User: A lysine sits in the turn between two strands of my target, a lipoyl-binding domain-containing protein from Acidisoma. What suits the surface around it?

Target: MDIELVMPVLGEEMEEGQMRTWVKSEGDAVEQGEVIAIISTPKLDMDLECPATGFLKTILVDEDETAAIGAVLAIIETEDEDDAEREAPEQDDEA

Starting binder: SNASYFEYLDPEVAERVRRLVEELAEDPGDEEALQRVIDLYRELAEADDYAGAAYLYQRFSMRFGGHSDLYGRFMDAFRELFEEILQQ

Predicted complex (target, then binder):
Amino acid sequence: MDIELVMPVLGEEMEEGQMRTWVKSEGDAVEQGEVIAIISTPKLDMDLECPATGFLKTILVDEDETAAIGAVLAIIETEDEDDAEREAPEQDDEA
Amino acid sequence: SNASYFEYLDPEVAERVRRLVEELAEDPGDEEALQRVIDLYRELAEADDYAGAAYLYQRFSMRFGGHSDLYGRFMDAFRELFEEILQQ
């Protein structure tokens, strides 16, 4: 299942933001809550945290590029979460 | 840097965000609790409260990003807000 990481809308006067830093690369494993990018906006810089565990499938806006609000910055491929609570730790580690 | 929005964050807004997110975390199936979070996010974004909107977005993502059903419904609401803003 693919989740779109988008440039957030933070206020009515925000038209765009800049992708300042990618902490992860395409193909990297990512965990829910992990900071994966930093954006620069007119009023503040914001850490973008990964919404789900999976991997960073596609980066659509590279470092130093500008994206309008709502533009897709990246695609995160996630694991299904609704099932398998009795399965092996593949859904999450047994750690 | 990342800390800059904390300097502008209204303490009352921060408390509302923390309370609503925690209420939803206690019962993730509570549709009314989710709607209250969505309504607050809309309120903050429409008021140009950048710090408040960023704080809520980040707190929600940290708490529920692995909860794909909740995250998907929140992102659907975000998309509707985005389209309203673009239409101006």

Reply: Each candidate can be compared with the running best, initially your starting binder. All structures and binding effects here are computed, not measured.

User: What does the binder loop replacement Asp48→Glu do?

Reply: Predicted affinity falls. Glutamate keeps the charge and adds length, but neither binder is placed reliably on the target, so contacts offer no explanation.

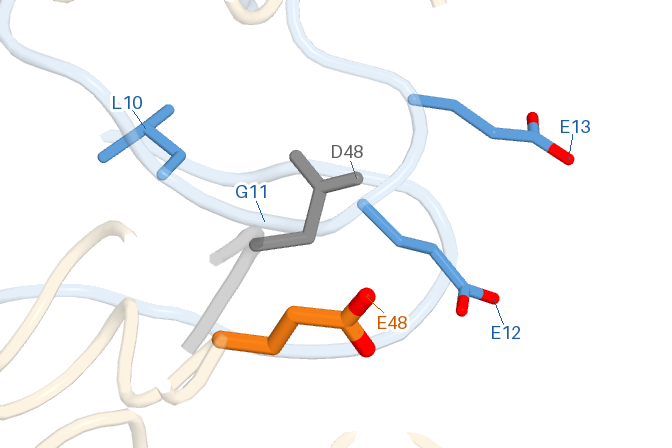
Binder Asp48→Glu, with the old side chain gray, the new one orange, and target Leu10, Gly11, Glu12 and Glu13 blue. Dashes in these pictures mark polar contacts in a single prediction; the discussion ignores those that don't recur across predictions.

User: And Tyr5→Met, in the binder's opening loop?

Reply: It is predicted to be harmless, with no gain either. A flexible side chain replaces the ring, the binding geometry stays uncertain, and the start is retained.

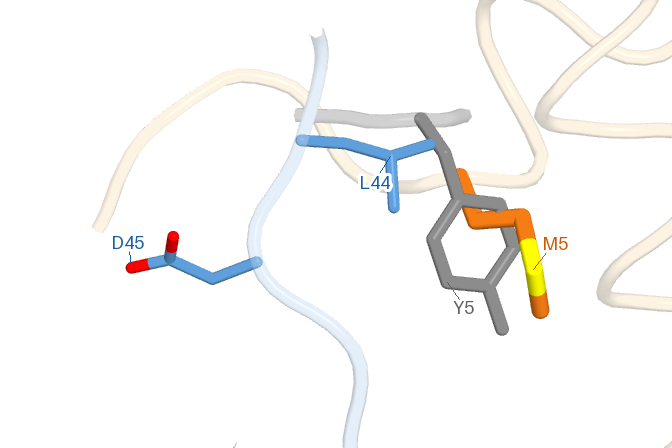
Binder Tyr5→Met beside target Leu44 and Asp45.

User: What about Asp69→Asn in helix 4?

Reply: This candidate comes out behind in the prediction. It removes a negative charge, but without a dependable pose the reason is unclear.

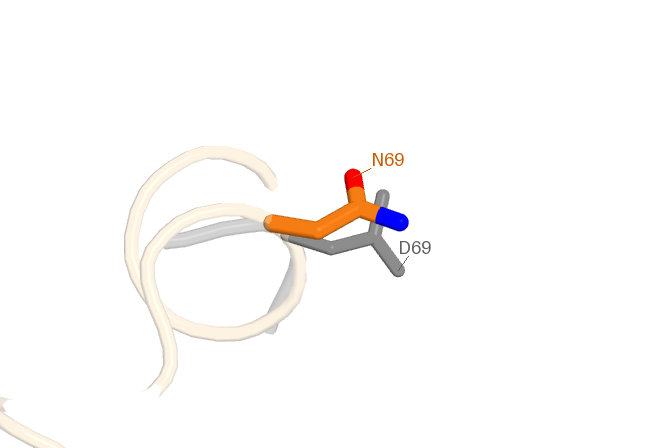
Binder Asp69→Asn, with the old binder overlaid on the new pose and no target residue near enough to draw.

User: How does Tyr50→Ile in helix 3 fare?

Reply: Predicted affinity is lower. The lost ring or hydroxyl may matter, though neither model is certain enough to identify a partner.

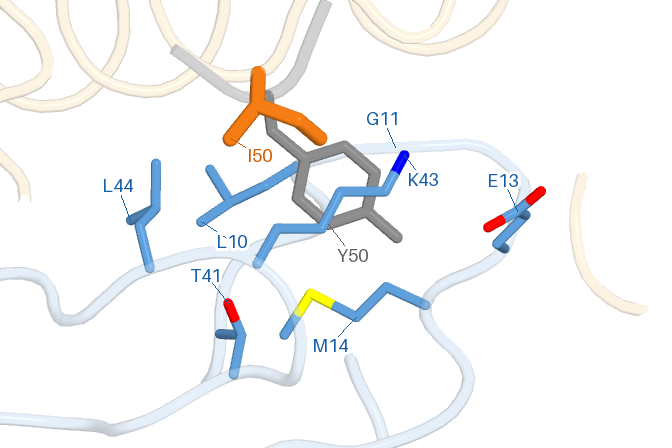
Binder Tyr50→Ile near target Leu10, Met14, Lys43 and Leu44.

User: And Ala51→Ile next door?

Reply: That is predicted to be harmful. The added bulk leaves the pose unresolved, and the start remains the running best.

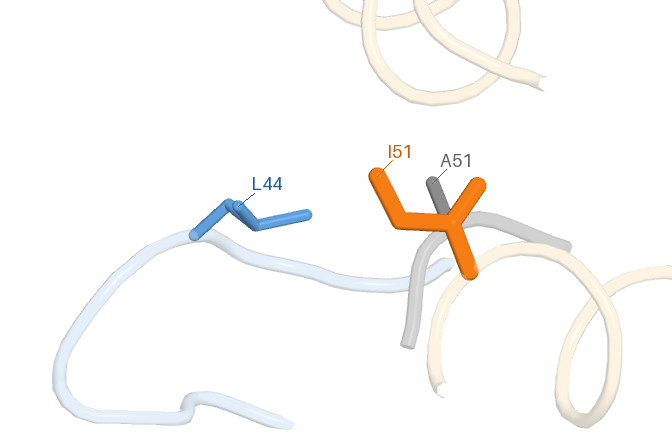
Binder Ala51→Ile beside target Leu44.

User: Suppose Met62→Val, Gly66→Asn and Phe78→Asn come together?

Reply: Predicted affinity rises sharply, making this the running best, now with a credible pose. Binder Val62, in helix 3, rests against target Gln32, Gly33 and Glu49, with a backbone hydrogen bond to Gln32. The binder's loop Asn66 only grazes the target.

In helix 4, binder Asn78 lies against target Pro8 and hydrogen-bonds to the backbone of Met7 and Val9. An amide can satisfy exposed backbone as phenylalanine cannot, though no replacement can be credited alone.

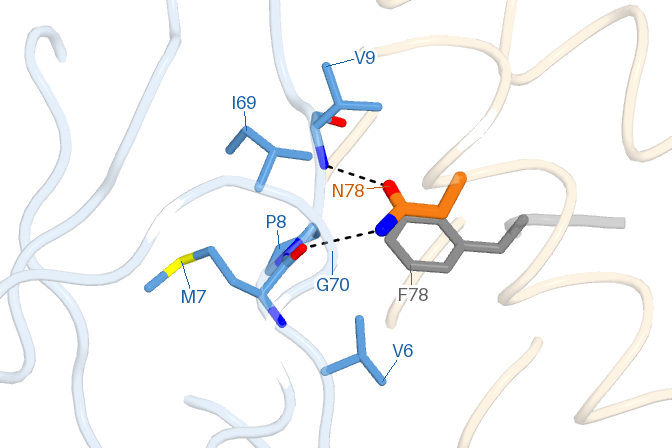
Binder Phe78→Asn near target Val6, Met7, Pro8 and Val9.

User: From there, what about Tyr50→Ile, Asn66→Gly and Asn78→Gln?

Reply: The combination comes out behind in the prediction. Binder Ile50 keeps tyrosine's contacts with target Leu10, Lys43 and Leu44 but misses Gly11 and Met14. The longer binder Gln78 bonds to target Val9 but no longer Met7, and helix 4 loses contact with target Gly70 and Glu15. These losses may outweigh binder Gly66's new backbone bond to target Asp83.

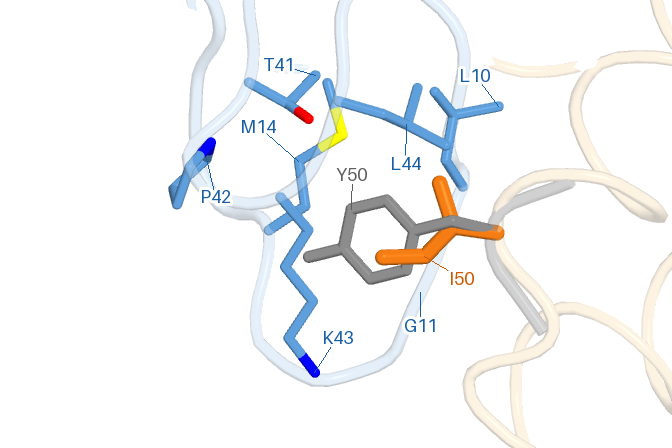
Binder Tyr50→Ile among target Leu10, Gly11, Met14, Lys43 and Leu44.

User: What if Tyr50→Ile accompanies Ala53→Val and Ile85→Leu?

Reply: Predicted affinity falls. Binder Ile50 again misses target Gly11 and Met14, while binder positions 53 and 85 keep their respective partners, target Leu10 and Glu12. Binder Asp48 gains a salt bridge to target Lys43, but hydrogen bonds to the target's Glu12 backbone disappear, suggesting a poorer fit along that loop.

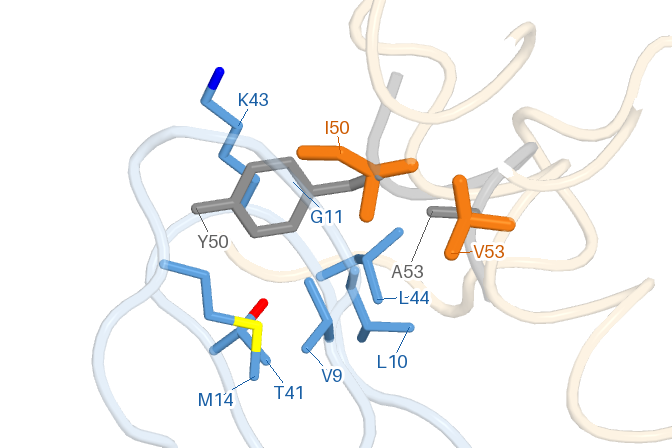
Binder Tyr50→Ile and Ala53→Val near target Leu10, Gly11, Met14 and Leu44.

User: How about Tyr57→Val alone, in helix 3?

Reply: Predicted affinity is far lower. Binder Tyr57 lies against target Pro8 and Met46 and hydrogen-bonds to the Val6 backbone. With valine, the binder has no reliable placement, probably because that short side chain supplies neither the reach nor the hydroxyl.

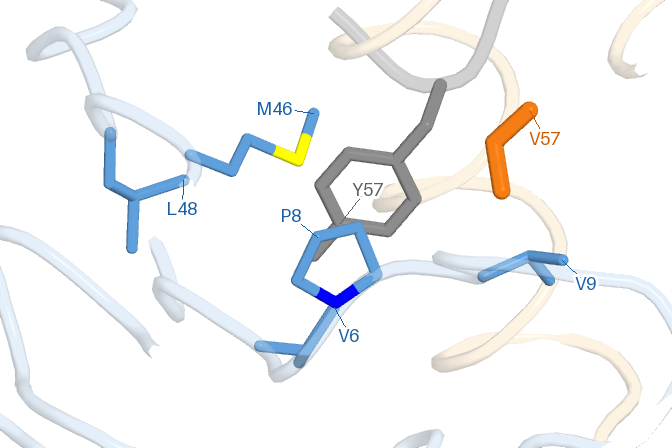
Binder Tyr57→Val near target Val6, Pro8 and Met46.

User: What does Phe6→Arg do in the opening loop?

Reply: It comes out ahead in the prediction and joins the running best. Phenylalanine has no lasting partner, whereas binder Arg6 forms salt bridges with Asp47 and Glu49 on a target strand. Matching their charge plausibly anchors the loop, where binder Tyr5 gains a backbone bond to target Asp45. Farther away, binder Asn66 gains a backbone bond to target Asp83.

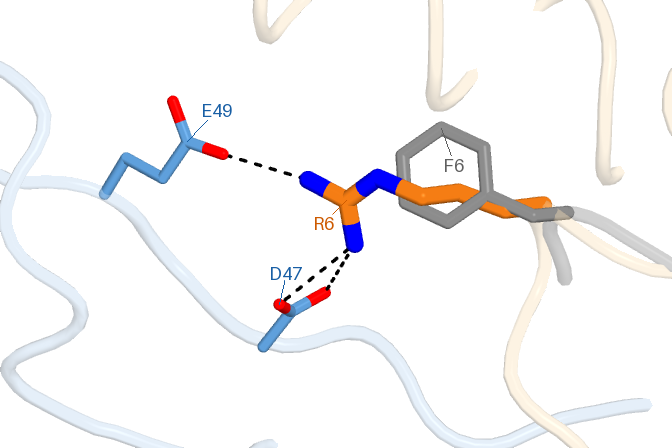
Binder Phe6→Arg beside target Asp47 and Glu49.

User: And Tyr71→Gln with Asn78→Val, both in helix 4?

Reply: The pair is predicted to be very harmful. Binder Tyr71 covers target Ile3, Glu4 and Pro51 and bonds to the Glu4 backbone, while glutamine merely brushes Pro51. Binder Val78 cannot make asparagine's hydrogen bonds to target Met7 and Val9. Either loss could loosen this helix.

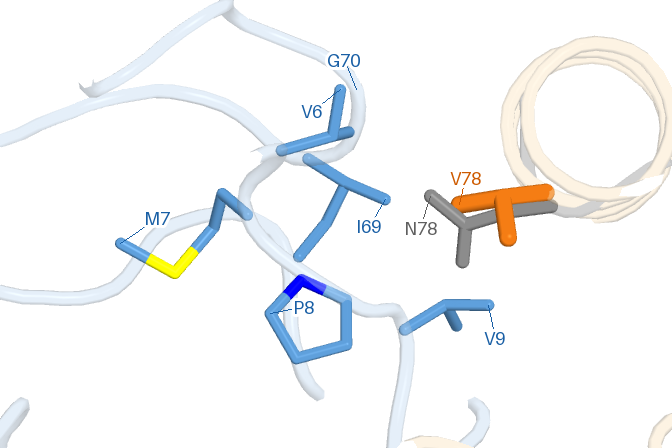
Binder Asn78→Val near target Met7, Pro8, Val9 and Ile69.

User: What happens with Arg6→Ala, Tyr57→Phe and Phe82→Asp?

Reply: Predicted affinity falls steeply. Binder Ala6 forfeits the salt bridges. Binder Phe57 still meets target Pro8 but loses Met46 and, lacking a hydroxyl, the bond to Val6. In helix 4, binder Asp82 keeps target Ile69 but gives up the ring's contacts with Val9 and Glu15. Each replacement's share is unknown.

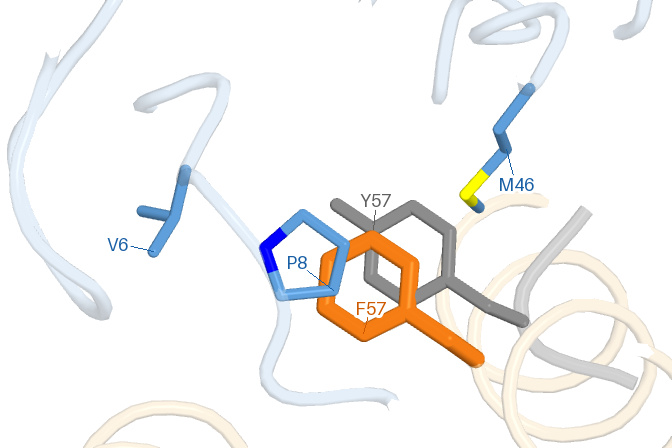
Binder Tyr57→Phe near target Val6, Pro8 and Met46.

User: How do Tyr50→Leu and Gly65→Met fare together?

Reply: They come out far behind in the prediction. Like isoleucine, binder Leu50 misses target Gly11 and Met14. Binder Met65 settles against target Ile3, Pro51, Ala52 and Asp80, where the loop glycine makes little contact. However, binder Ala54, Val62 and His67 lose packing, so the extra bulk may shift the binder.

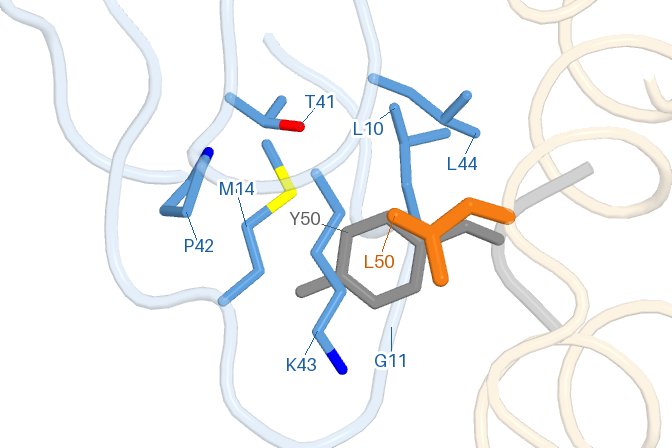
Binder Tyr50→Leu among target Leu10, Gly11, Met14, Lys43 and Leu44.

User: And Tyr50→Thr, His67→Tyr and Asn78→Gln?

Reply: Predicted affinity is lower. Binder Thr50 adds a hydrogen bond to the target's Leu10 backbone but loses Gly11, Met14 and Lys43. The binder's loop position 67 trades target Asp83 and Ala84 for Glu87, and binder Gln78 again lacks the bond to target Met7. The new contacts apparently do not compensate.

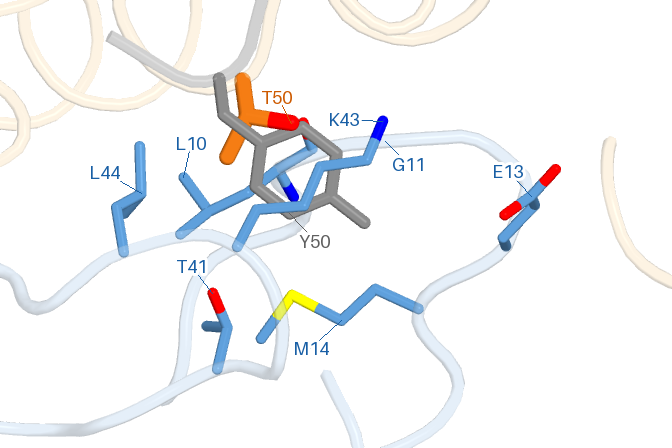
Binder Tyr50→Thr near target Leu10, Gly11, Met14 and Lys43.

User: What about Ser4→His, Arg6→Asn and Ile85→Val?

Reply: Together they are predicted to be strongly harmful. Binder His4 makes fuller contact with target Asp45, and binder Val85 still touches target Glu12. The neutral binder Asn6 loses the salt bridges, and binder Tyr5 loses its backbone bond to target Asp45. This echoes the Ala6 candidate and makes the missing charge a likely contributor.

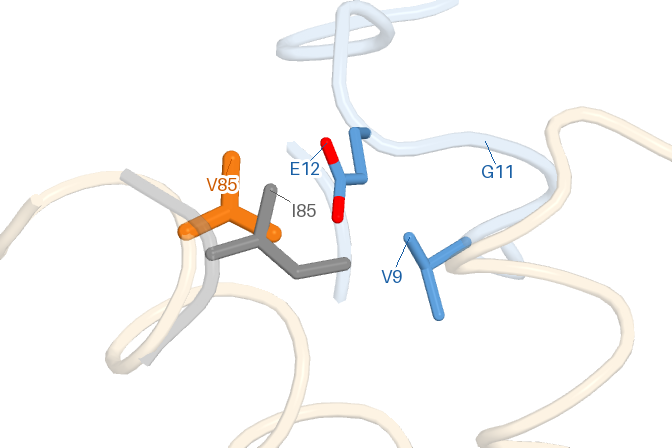
Binder Ile85→Val near target Val9, Gly11 and Glu12.

User: What does Glu46→Arg in helix 2 do?

Reply: Predicted affinity rises, and the running best takes on the replacement. Binder Glu46 only skims target Glu12, another acid, whereas arginine forms a salt bridge with it. Binder Asp48 also stops crowding that negative charge, so added attraction and reduced repulsion probably both help.

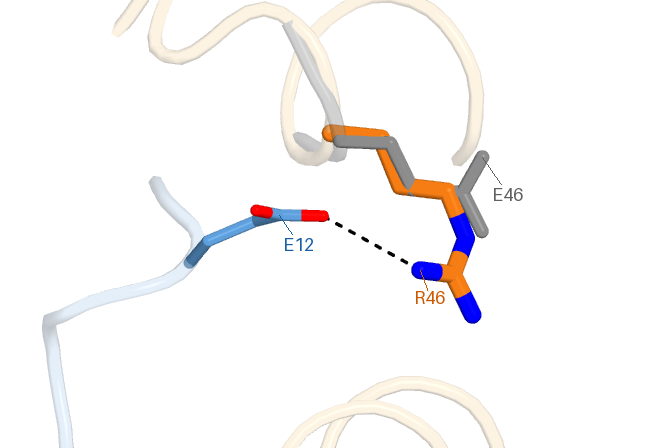
Binder Glu46→Arg beside target Glu12.

User: And Gly65→Tyr with His67→Val, in the loop before helix 4?

Reply: This candidate comes out behind in the prediction. Binder Tyr65 lies against target Ile3, Pro51 and Ala52 and hydrogen-bonds to Asp80. But binder Val67 keeps only target Asp83, losing Ala84 and a hydrogen bond to Glu87. Binder Arg6 also loses its bridge to target Asp47, and binder Val62 loses packing. The local gain seems to come at a wider cost.

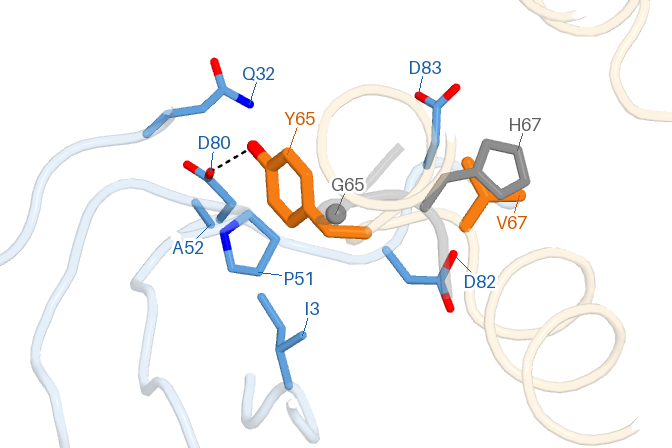
Binder Gly65→Tyr and His67→Val near target Ile3, Pro51, Asp80 and Asp83.

User: How about Gln58→Asn with Leu81→Ile?

Reply: The pair is predicted to be helpful and is carried forward. In helix 3, binder Asn58 keeps the hydrogen bonds to the backbone of target Asp47 and Glu49 while shedding contact with Met46 and Leu48. In helix 4, binder Ile81 touches target Val9, as leucine does. These contacts do not explain the gain.

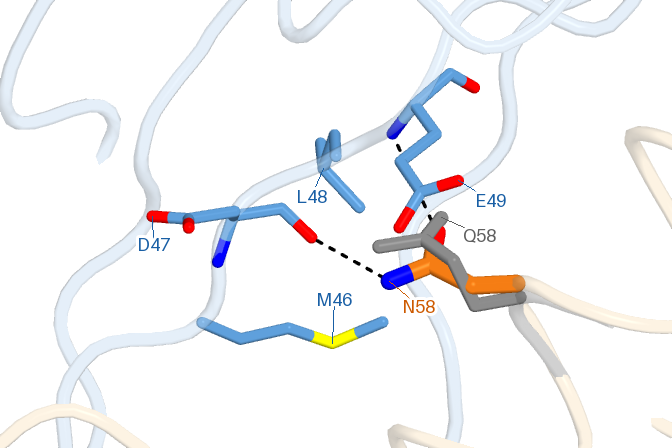
Binder Gln58→Asn along target Met46, Asp47, Leu48 and Glu49.

User: Which design is best overall?

Reply: That one, with predicted affinity far higher than the start's. It carries Phe6→Arg, Glu46→Arg, Gln58→Asn, Met62→Val, Gly66→Asn, Phe78→Asn and Leu81→Ile.

Final binder: SNASYREYLDPEVAERVRRLVEELAEDPGDEEALQRVIDLYRELARADDYAGAAYLYNRFSVRFGNHSDLYGRFMDANREIFEEILQQ

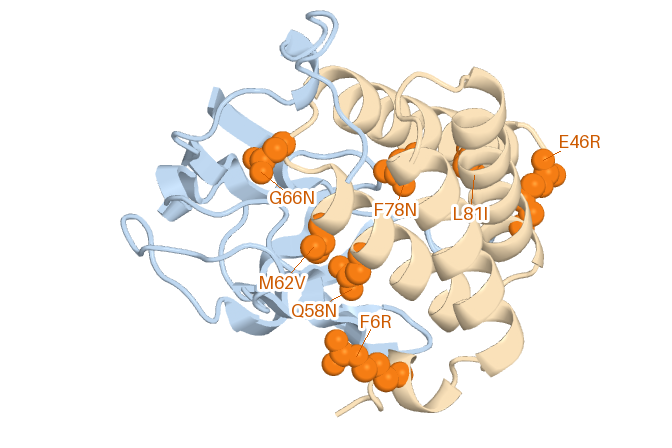
The whole final complex, with the target pale blue, the binder pale orange and side chains that differ from the start as orange spheres.

User: So what does this target want from a binder?

Reply: The predictions favor positive charge facing its acids: binder Arg6 opposite target Asp47 and Glu49, and binder Arg46 opposite target Glu12. Each is supported by a single replacement.

They also favor side chains that hydrogen-bond to exposed target backbone while packing beside it. Binder Tyr57 is the clearest case. Binder Tyr71, Asn78 and Asn58 fit the pattern, although their evidence comes from combined replacements.

For packing, the favored binder keeps Tyr50 spanning the target's Leu10 and Lys43 loops, a compact Val62 by target Gln32, and an aromatic Phe82 against target Val9 and Ile69.

The predictions argue against smaller side chains at binder positions 50 and 57, and against a neutral residue at 6. Candidates with glutamine or valine at 78, or bulk in place of Gly65, also trail, though always alongside other changes. Extra contacts at one position do not ensure higher predicted affinity when others are lost.